Biochemist: The target is the bacillithiol system redox-active protein YtxJ from Flavobacteriales: MENWRTLNTIEGIDAIIEASNHKPQIIFKHSTTCGISANAHHKLENDFSELEGKVDFYYLDLLANRPISNAVADKTGVLHQSPQIILLKNGEVAYTVTHLAINPTKIAEHL

The starting binder is a nanobody: EVQLVESGGGLVQAGDSLRLSCTASGRTFSDLAVAWFRQAPGKEREFVSVIILKADFDDYADSVRGRFSISADSAKNTVYLQMNSLKPEDTAVYYCAVRELSSLRGYRREDRYSHWGQGTQVTVSS

This is the structural model for those sequences.
């Protein structure tokens, strides 16, 4: 199984935005103590094949990284939600989705 | 002032593996972005790979993705480039380079890197 990468620094946000000029980048905001986040995490794990090899996937633990989560919102212009997917392409937000609407197949349609 | 020393180059046959090392003095790699570039004869220098330890981030040029792997040993202040499944088109002088972490836009661009090693030759014969 491809390992999800971790986003836990401000520098990582800038690197990810730049990398989106060469390959689609996903930031997944997740809370380890939230049932809706656990459901989204489960869907993404089970159906990750829709995304595998097509994106770089970054997991952001909201409990541990509130300042980083705030910086993502500031730098992307996407208001914070939890759980939340932000898809970046060509240095810009191409798609975002939250809560129970998170669906790997739908994310893949925006690649 | 940071100084970079590459090593590990050599002559190998197609399909072989080789590991390059870049060791720094004067600065720790945890404070820098560290990249490998390469220059084949008669060609411009091109991006190969980058590692940014502080950001838990790495990236690769498409031509080497899946074959090359970049890693670091913080205790030795050394970055490695593991090169597997080598091809004749990988023949080049390989350079280690560093840049500051302020604004990582253009991390693939050679003109954004402030310090460079002297290079190590990799030659892949068919």

How does it sit?

Structural biologist: Mainly against a helical stretch of the target. Numbering each chain sequentially, Lys54 in CDR2 forms a salt bridge with target Glu11, and binder Phe57 covers target Ala15 and Ala19. From CDR3, Leu104, Tyr107 and Arg108 lie along the target between Glu11 and His22. Structures and outcomes are all computed rather than measured, with each effect resting on a prediction model's assessment of the interface.

Biochemist: Binder Leu104 rests against target Glu11 and Ala15. What's the binding verdict on L104I?

Structural biologist: No real change is predicted, so leucine stays. Isoleucine keeps target Ala15 and trades Glu11 for Asp14, suggesting that a similarly sized hydrophobic group serves equally well.

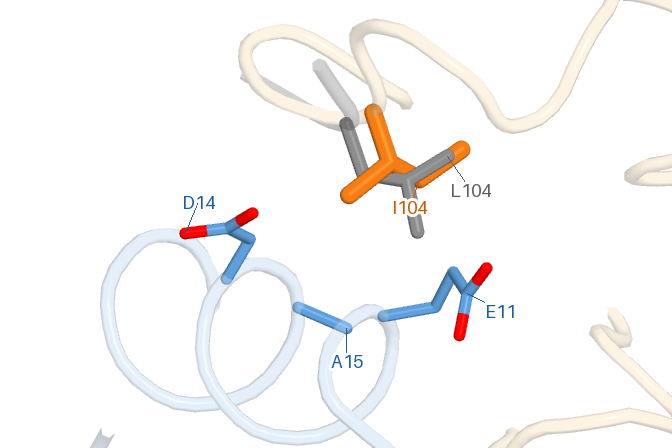
L104I near target Glu11, Asp14 and Ala15, with the old side chain gray, the new one orange and target residues blue. Only one of the repeated predictions is pictured each time, with dashes for its possible hydrogen bonds; the text goes by what most predictions agree on, which may be fewer bonds.

Biochemist: Binder Tyr107 lies on target Glu18 and Ala19. If built, would Y107E beat the working design?

Structural biologist: Probably not; it is predicted to fall far short, with no reliable pose. Placing a negative charge beside target Glu18 plausibly causes repulsion.

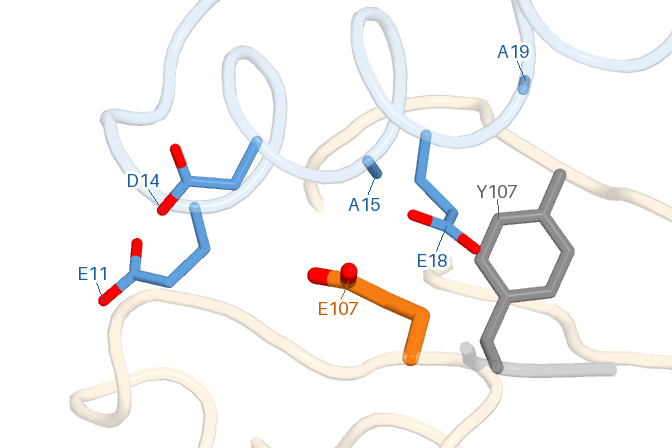
Y107E with target Glu11, Asp14, Ala15, Glu18 and Ala19.

Biochemist: F57G with L104Q changes two binder side chains that meet target Ala15. Would that candidate keep, gain or lose binding?

Structural biologist: It is expected to lose a great deal, and cannot be placed with confidence. Stripping hydrophobic cover from the helix may explain it, though neither mutation can be blamed individually.

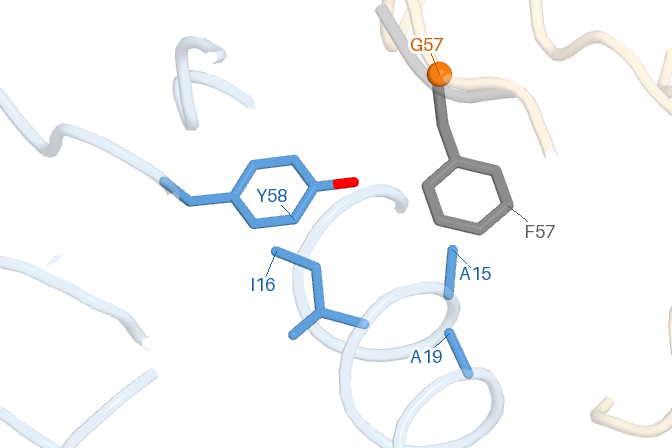
F57G, with the variant overlaid on the earlier pose, beside target Ala15, Ile16, Ala19 and Tyr58.

Biochemist: What's the verdict on Y107K, replacing the ring over target Glu18 and Ala19?

Structural biologist: Predicted binding is about the same, and tyrosine stays. However, the nanobody adopts a different pose, with the lysine just grazing target Glu92, so this doesn't show that lysine suits the original site.

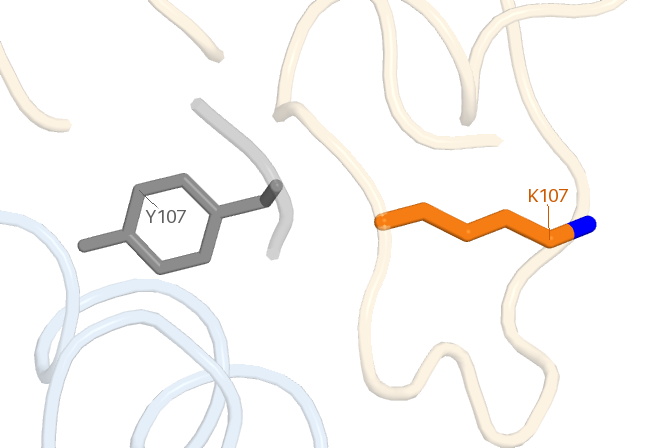
Y107K, with the old binder overlaid on the new pose.

Biochemist: Binder Lys54 pairs with target Glu11. Would K54E outdo the working design?

Structural biologist: Probably not; modelled binding is far weaker, and no dependable pose emerges. Reversing the charge likely turns attraction to target Glu11 into repulsion.

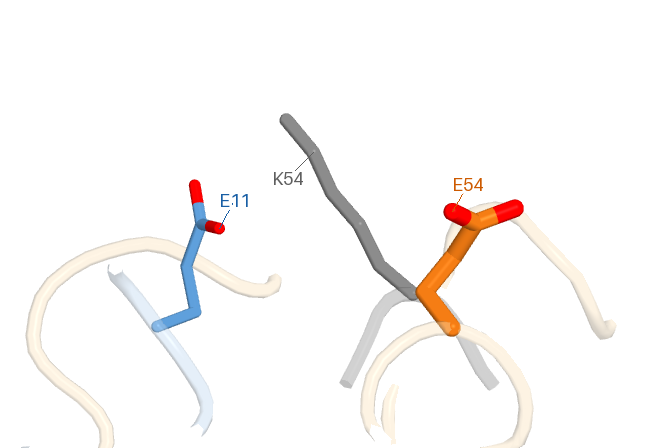
K54E beside target Glu11.

Biochemist: K54L with Y107H alters that same salt bridge and the ring on target Glu18 and Ala19. Is binding kept, gained or lost?

Structural biologist: A large loss is predicted, again without a trustworthy pose. Either change could weaken its patch of the interface, and their effects can't be separated.

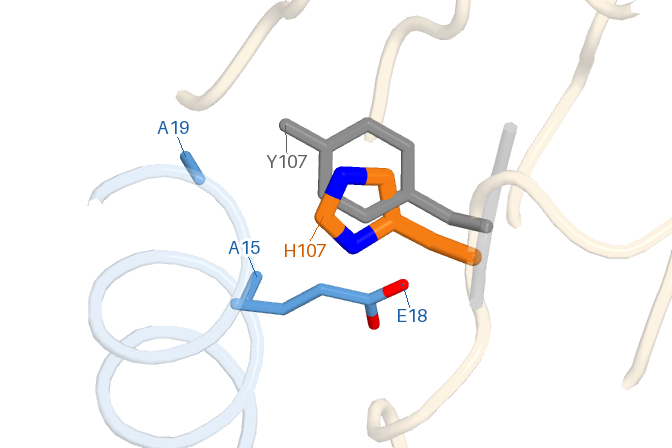
Y107H with target Ala15, Glu18 and Ala19.

Biochemist: Binder Leu101 only brushes target Glu11, and binder Arg105 does the same to target Glu18. What's the verdict on L101M with R105Y?

Structural biologist: Favorable: stronger predicted binding, so both enter the working design. Met101 has no stable contact, and Tyr105 only grazes target Glu18. Elsewhere, hydrogen bonds form from the binder's Ala55 backbone to target Thr9 and from binder Asp56 to target Asn8. Target Glu11 loses its salt bridge with Lys54 and its contact with Leu104, while binder Asp59 approaches the target's own Asp56, a like charge. The new hydrogen bonds may outweigh those costs, but neither mutation can take sole credit.

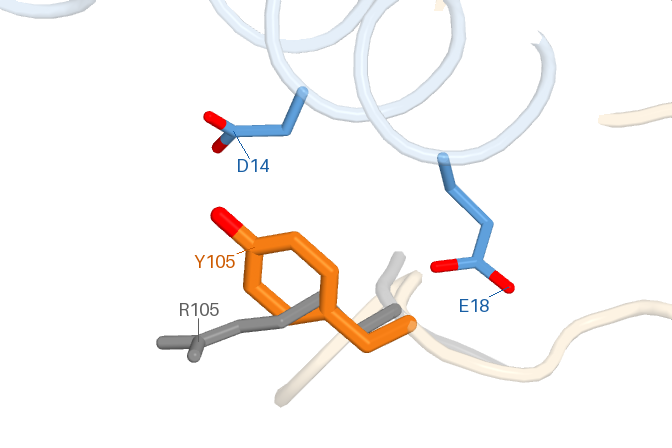
R105Y with target Asp14 and Glu18.

Biochemist: Binder Ser114 makes no consistent target contact. Would S114D beat this working design?

Structural biologist: Probably not; they are predicted to be even, so serine stays. Aspartate doesn't engage the target either. Binder Arg65 is no longer close to the like charge of target Arg5, without evident benefit.

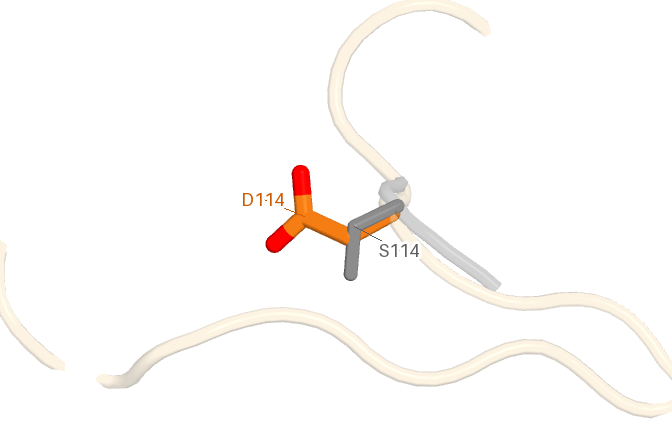
S114D, with no target residue near enough to draw.

Biochemist: Binder Leu53 also lacks a lasting contact. Would L53W keep, gain or lose binding?

Structural biologist: It is expected to lose heavily. Tryptophan finds no steady partner, and although CDR3 gains contacts with target Glu11 and Asp14, CDR2 loses its hydrogen bonds to target Asn8 and Thr9, and Ala55 leaves Glu11. The bulky ring may distort CDR2.

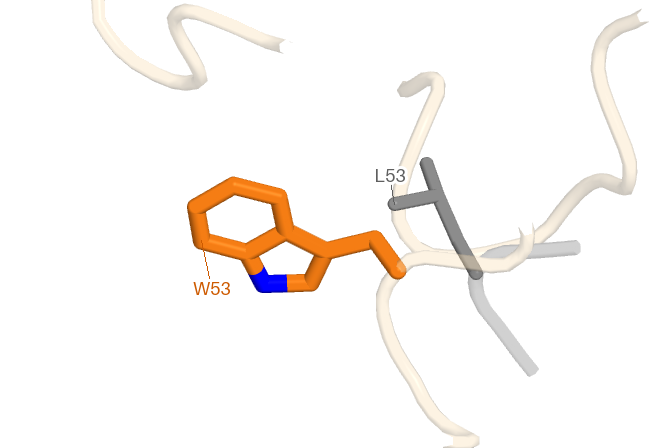
L53W, with no target residue near enough to draw.

Biochemist: Binder Leu104 now sits against target Ala15. What's the verdict on L104W?

Structural biologist: Unfavorable: weaker predicted binding. Tryptophan reaches target Glu11 and Asp14 as well as Ala15, so broader contact isn't necessarily better. Since isoleucine is tolerated, the ring may simply be too large.

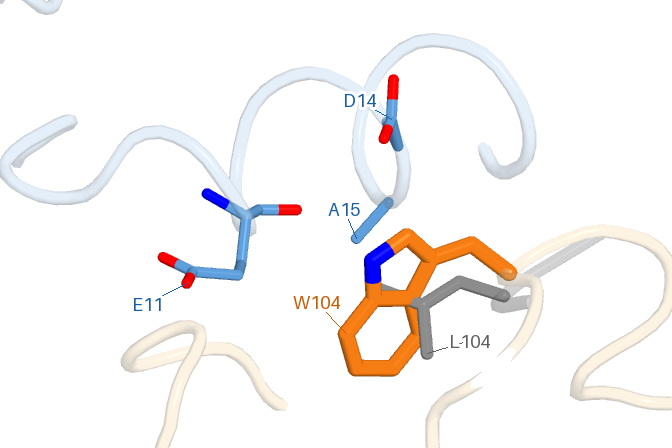
L104W with target Glu11, Asp14 and Ala15.

Biochemist: Binder Asp56 hydrogen-bonds to target Asn8. Would a D56G candidate bind better?

Structural biologist: Probably not; it is predicted to fall short. Glycine loses that bond and merely skims target Thr6. Binder Lys54 regains its salt bridge and binder Phe57 reaches target Tyr58, but these apparently don't offset the missing bond or a floppier loop.

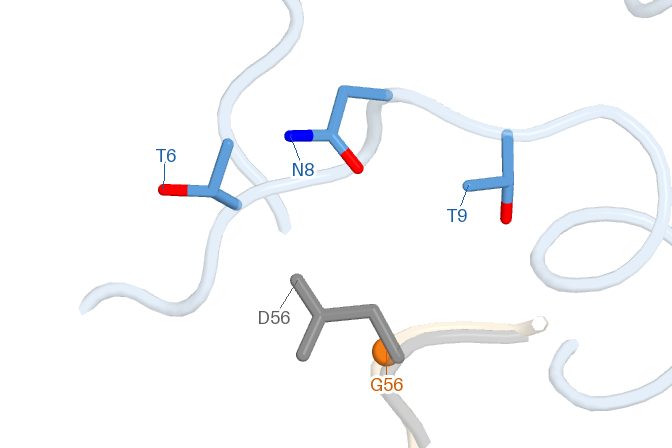
D56G with target Thr6, Asn8 and Thr9.

Biochemist: Ala33 in CDR1 has no steady partner on the target. Does A33I keep, gain or lose binding?

Structural biologist: It is expected to gain, and joins the working design. Isoleucine has no steady partner either, so contacts don't explain this. It might support the loops from within the nanobody.

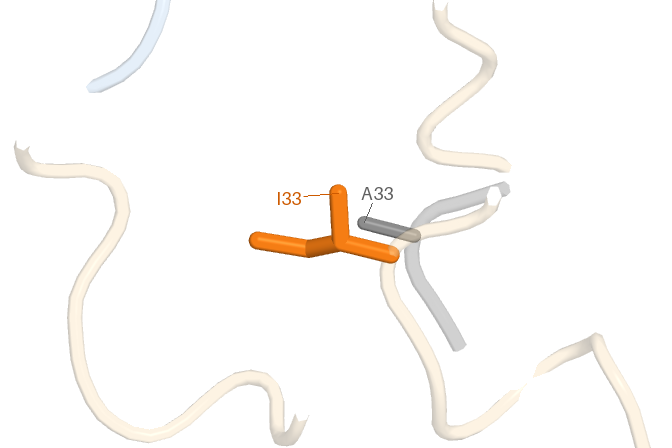
A33I, with no target residue near enough to draw.

Biochemist: Arg99 in CDR3 likewise has no persistent target contact. What's the verdict on R99A?

Structural biologist: Favorable: modelled binding strengthens, and the mutation is carried forward. Alanine doesn't engage the target, but binder Met101 now settles against target Glu11. Removing a long, charged side chain may let CDR3 seat better.

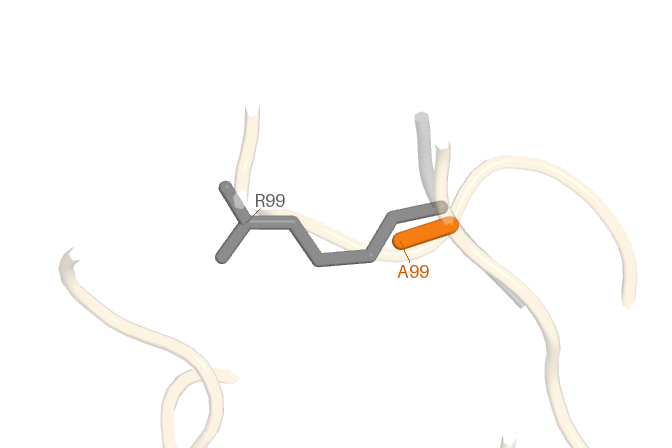
R99A, with no target residue near enough to draw.

Biochemist: Binder Lys54 leans on target Glu11, and binder Asp58 has a backbone hydrogen bond with target Arg5. Would K54R with D58Q beat the working design?

Structural biologist: Probably not; predicted binding is level, and neither is kept. Arginine only brushes target Thr9 and Glu11, while glutamine preserves the backbone bond, which presumably depends little on the side chain.

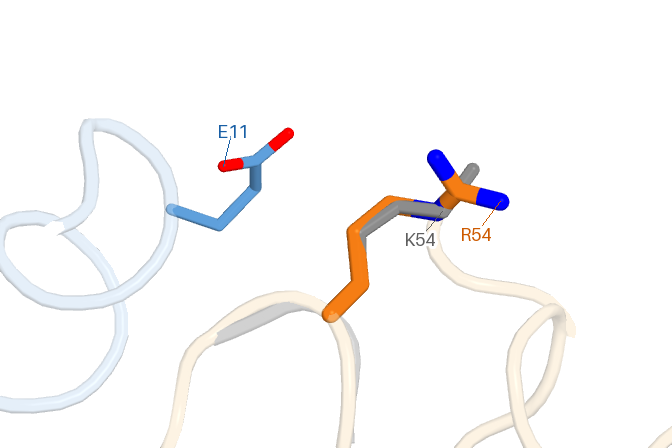
K54R beside target Glu11.

Biochemist: Binder Phe57 now covers target Ala15, Ala19 and Tyr58. Binder Tyr105 lies against target Asp14, Ile17 and Glu18, hydrogen-bonding to Asp14. Would F57D with Y105F keep, gain or lose binding?

Structural biologist: A large loss is expected, with no convincing pose. Aspartate brings charge to a hydrophobic patch, and phenylalanine lacks the hydroxyl for hydrogen bonding. Either or both could be responsible.

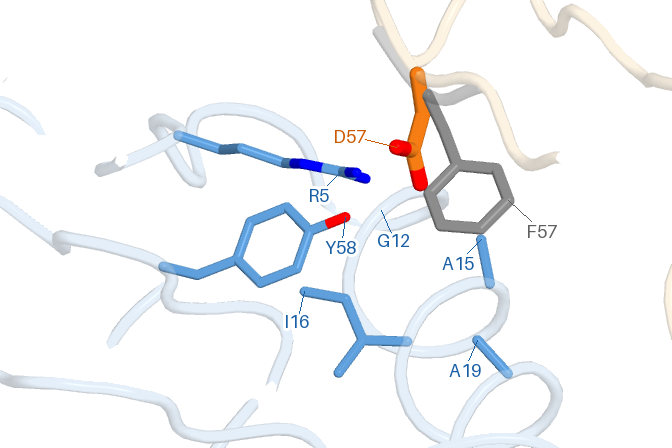
F57D, with the variant overlaid on the earlier pose, near target residues including Ala15, Ala19 and Tyr58.

Biochemist: What's the verdict on F57I with Y107H, changing the binder's rings over that same patch and over target Glu18 and Ala19?

Structural biologist: Unfavorable: far weaker predicted binding, and no reliable placement. Isoleucine may not match the ring's flat surface, but histidine also appears in an earlier pair that fares badly, so the cause is unresolved.

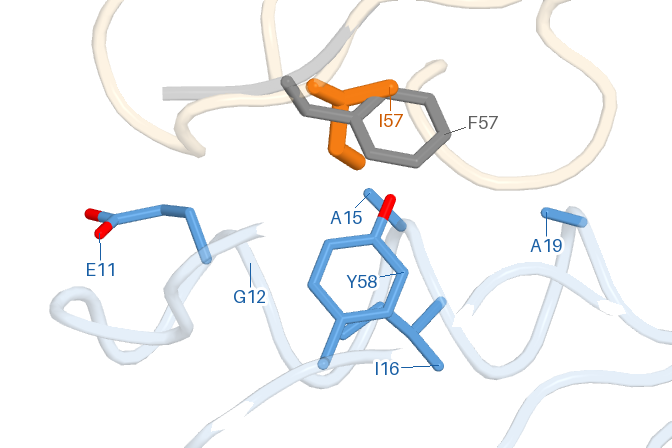
F57I, with the variant overlaid on the earlier pose, near target residues including Ala15, Ile16, Ala19 and Tyr58.

Biochemist: Binder Arg108 rests on target His22. If built, would R108Y beat the working design?

Structural biologist: Probably not; computed binding is weaker. Tyrosine keeps target His22 and adds packing and a hydrogen bond with Glu18, so contacts don't account for the drop. Losing positive charge near an acidic surface might.

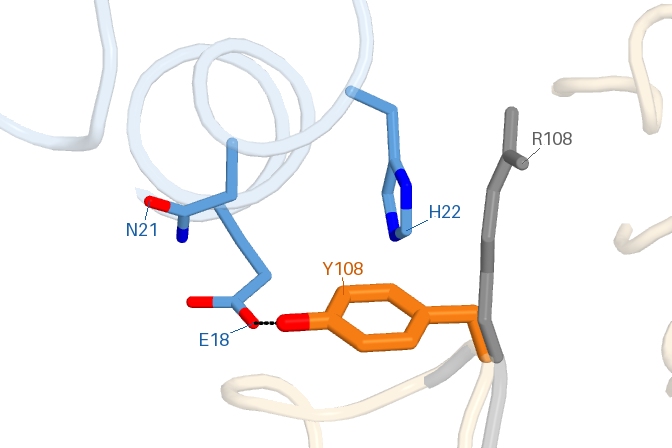
R108Y with target Glu18, Asn21 and His22.

Biochemist: Which design comes out best overall?

Structural biologist: The one carrying A33I, R99A, L101M and R105Y. Its predicted binding is far better than the starting design's, and its interface is modelled with confidence.

Its sequence is: EVQLVESGGGLVQAGDSLRLSCTASGRTFSDLIVAWFRQAPGKEREFVSVIILKADFDDYADSVRGRFSISADSAKNTVYLQMNSLKPEDTAVYYCAVAEMSSLYGYRREDRYSHWGQGTQVTVSS

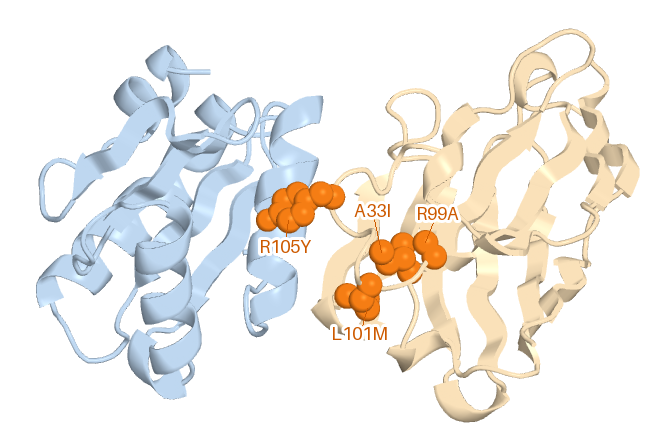
The final complex, with the target pale blue, the binder pale orange and side chains that differ from the start as orange spheres.

Biochemist: So what does this target want from a binder?

Structural biologist: The predictions favor hydrophobic cover over target Ala15 and Ala19, supplied by aromatic Phe57 and Tyr107 and a medium aliphatic side chain at binder position 104, although Phe57 is never changed alone. Around that, binder Tyr105 hydrogen-bonds to target Asp14, the Gly106 backbone bonds to target Glu18, and Arg108 meets target His22.

In CDR2, they favor keeping the hydrogen bonds from Ala55 and Asp56 to target Thr9 and Asn8, seemingly more than Lys54's salt bridge. Away from the interface, they prefer isoleucine at binder position 33 and alanine at 99. They disfavor acidic residues at binder positions 54 and 107, which face target glutamates, along with tryptophan at 53 or 104, glycine at 56 and tyrosine at 108.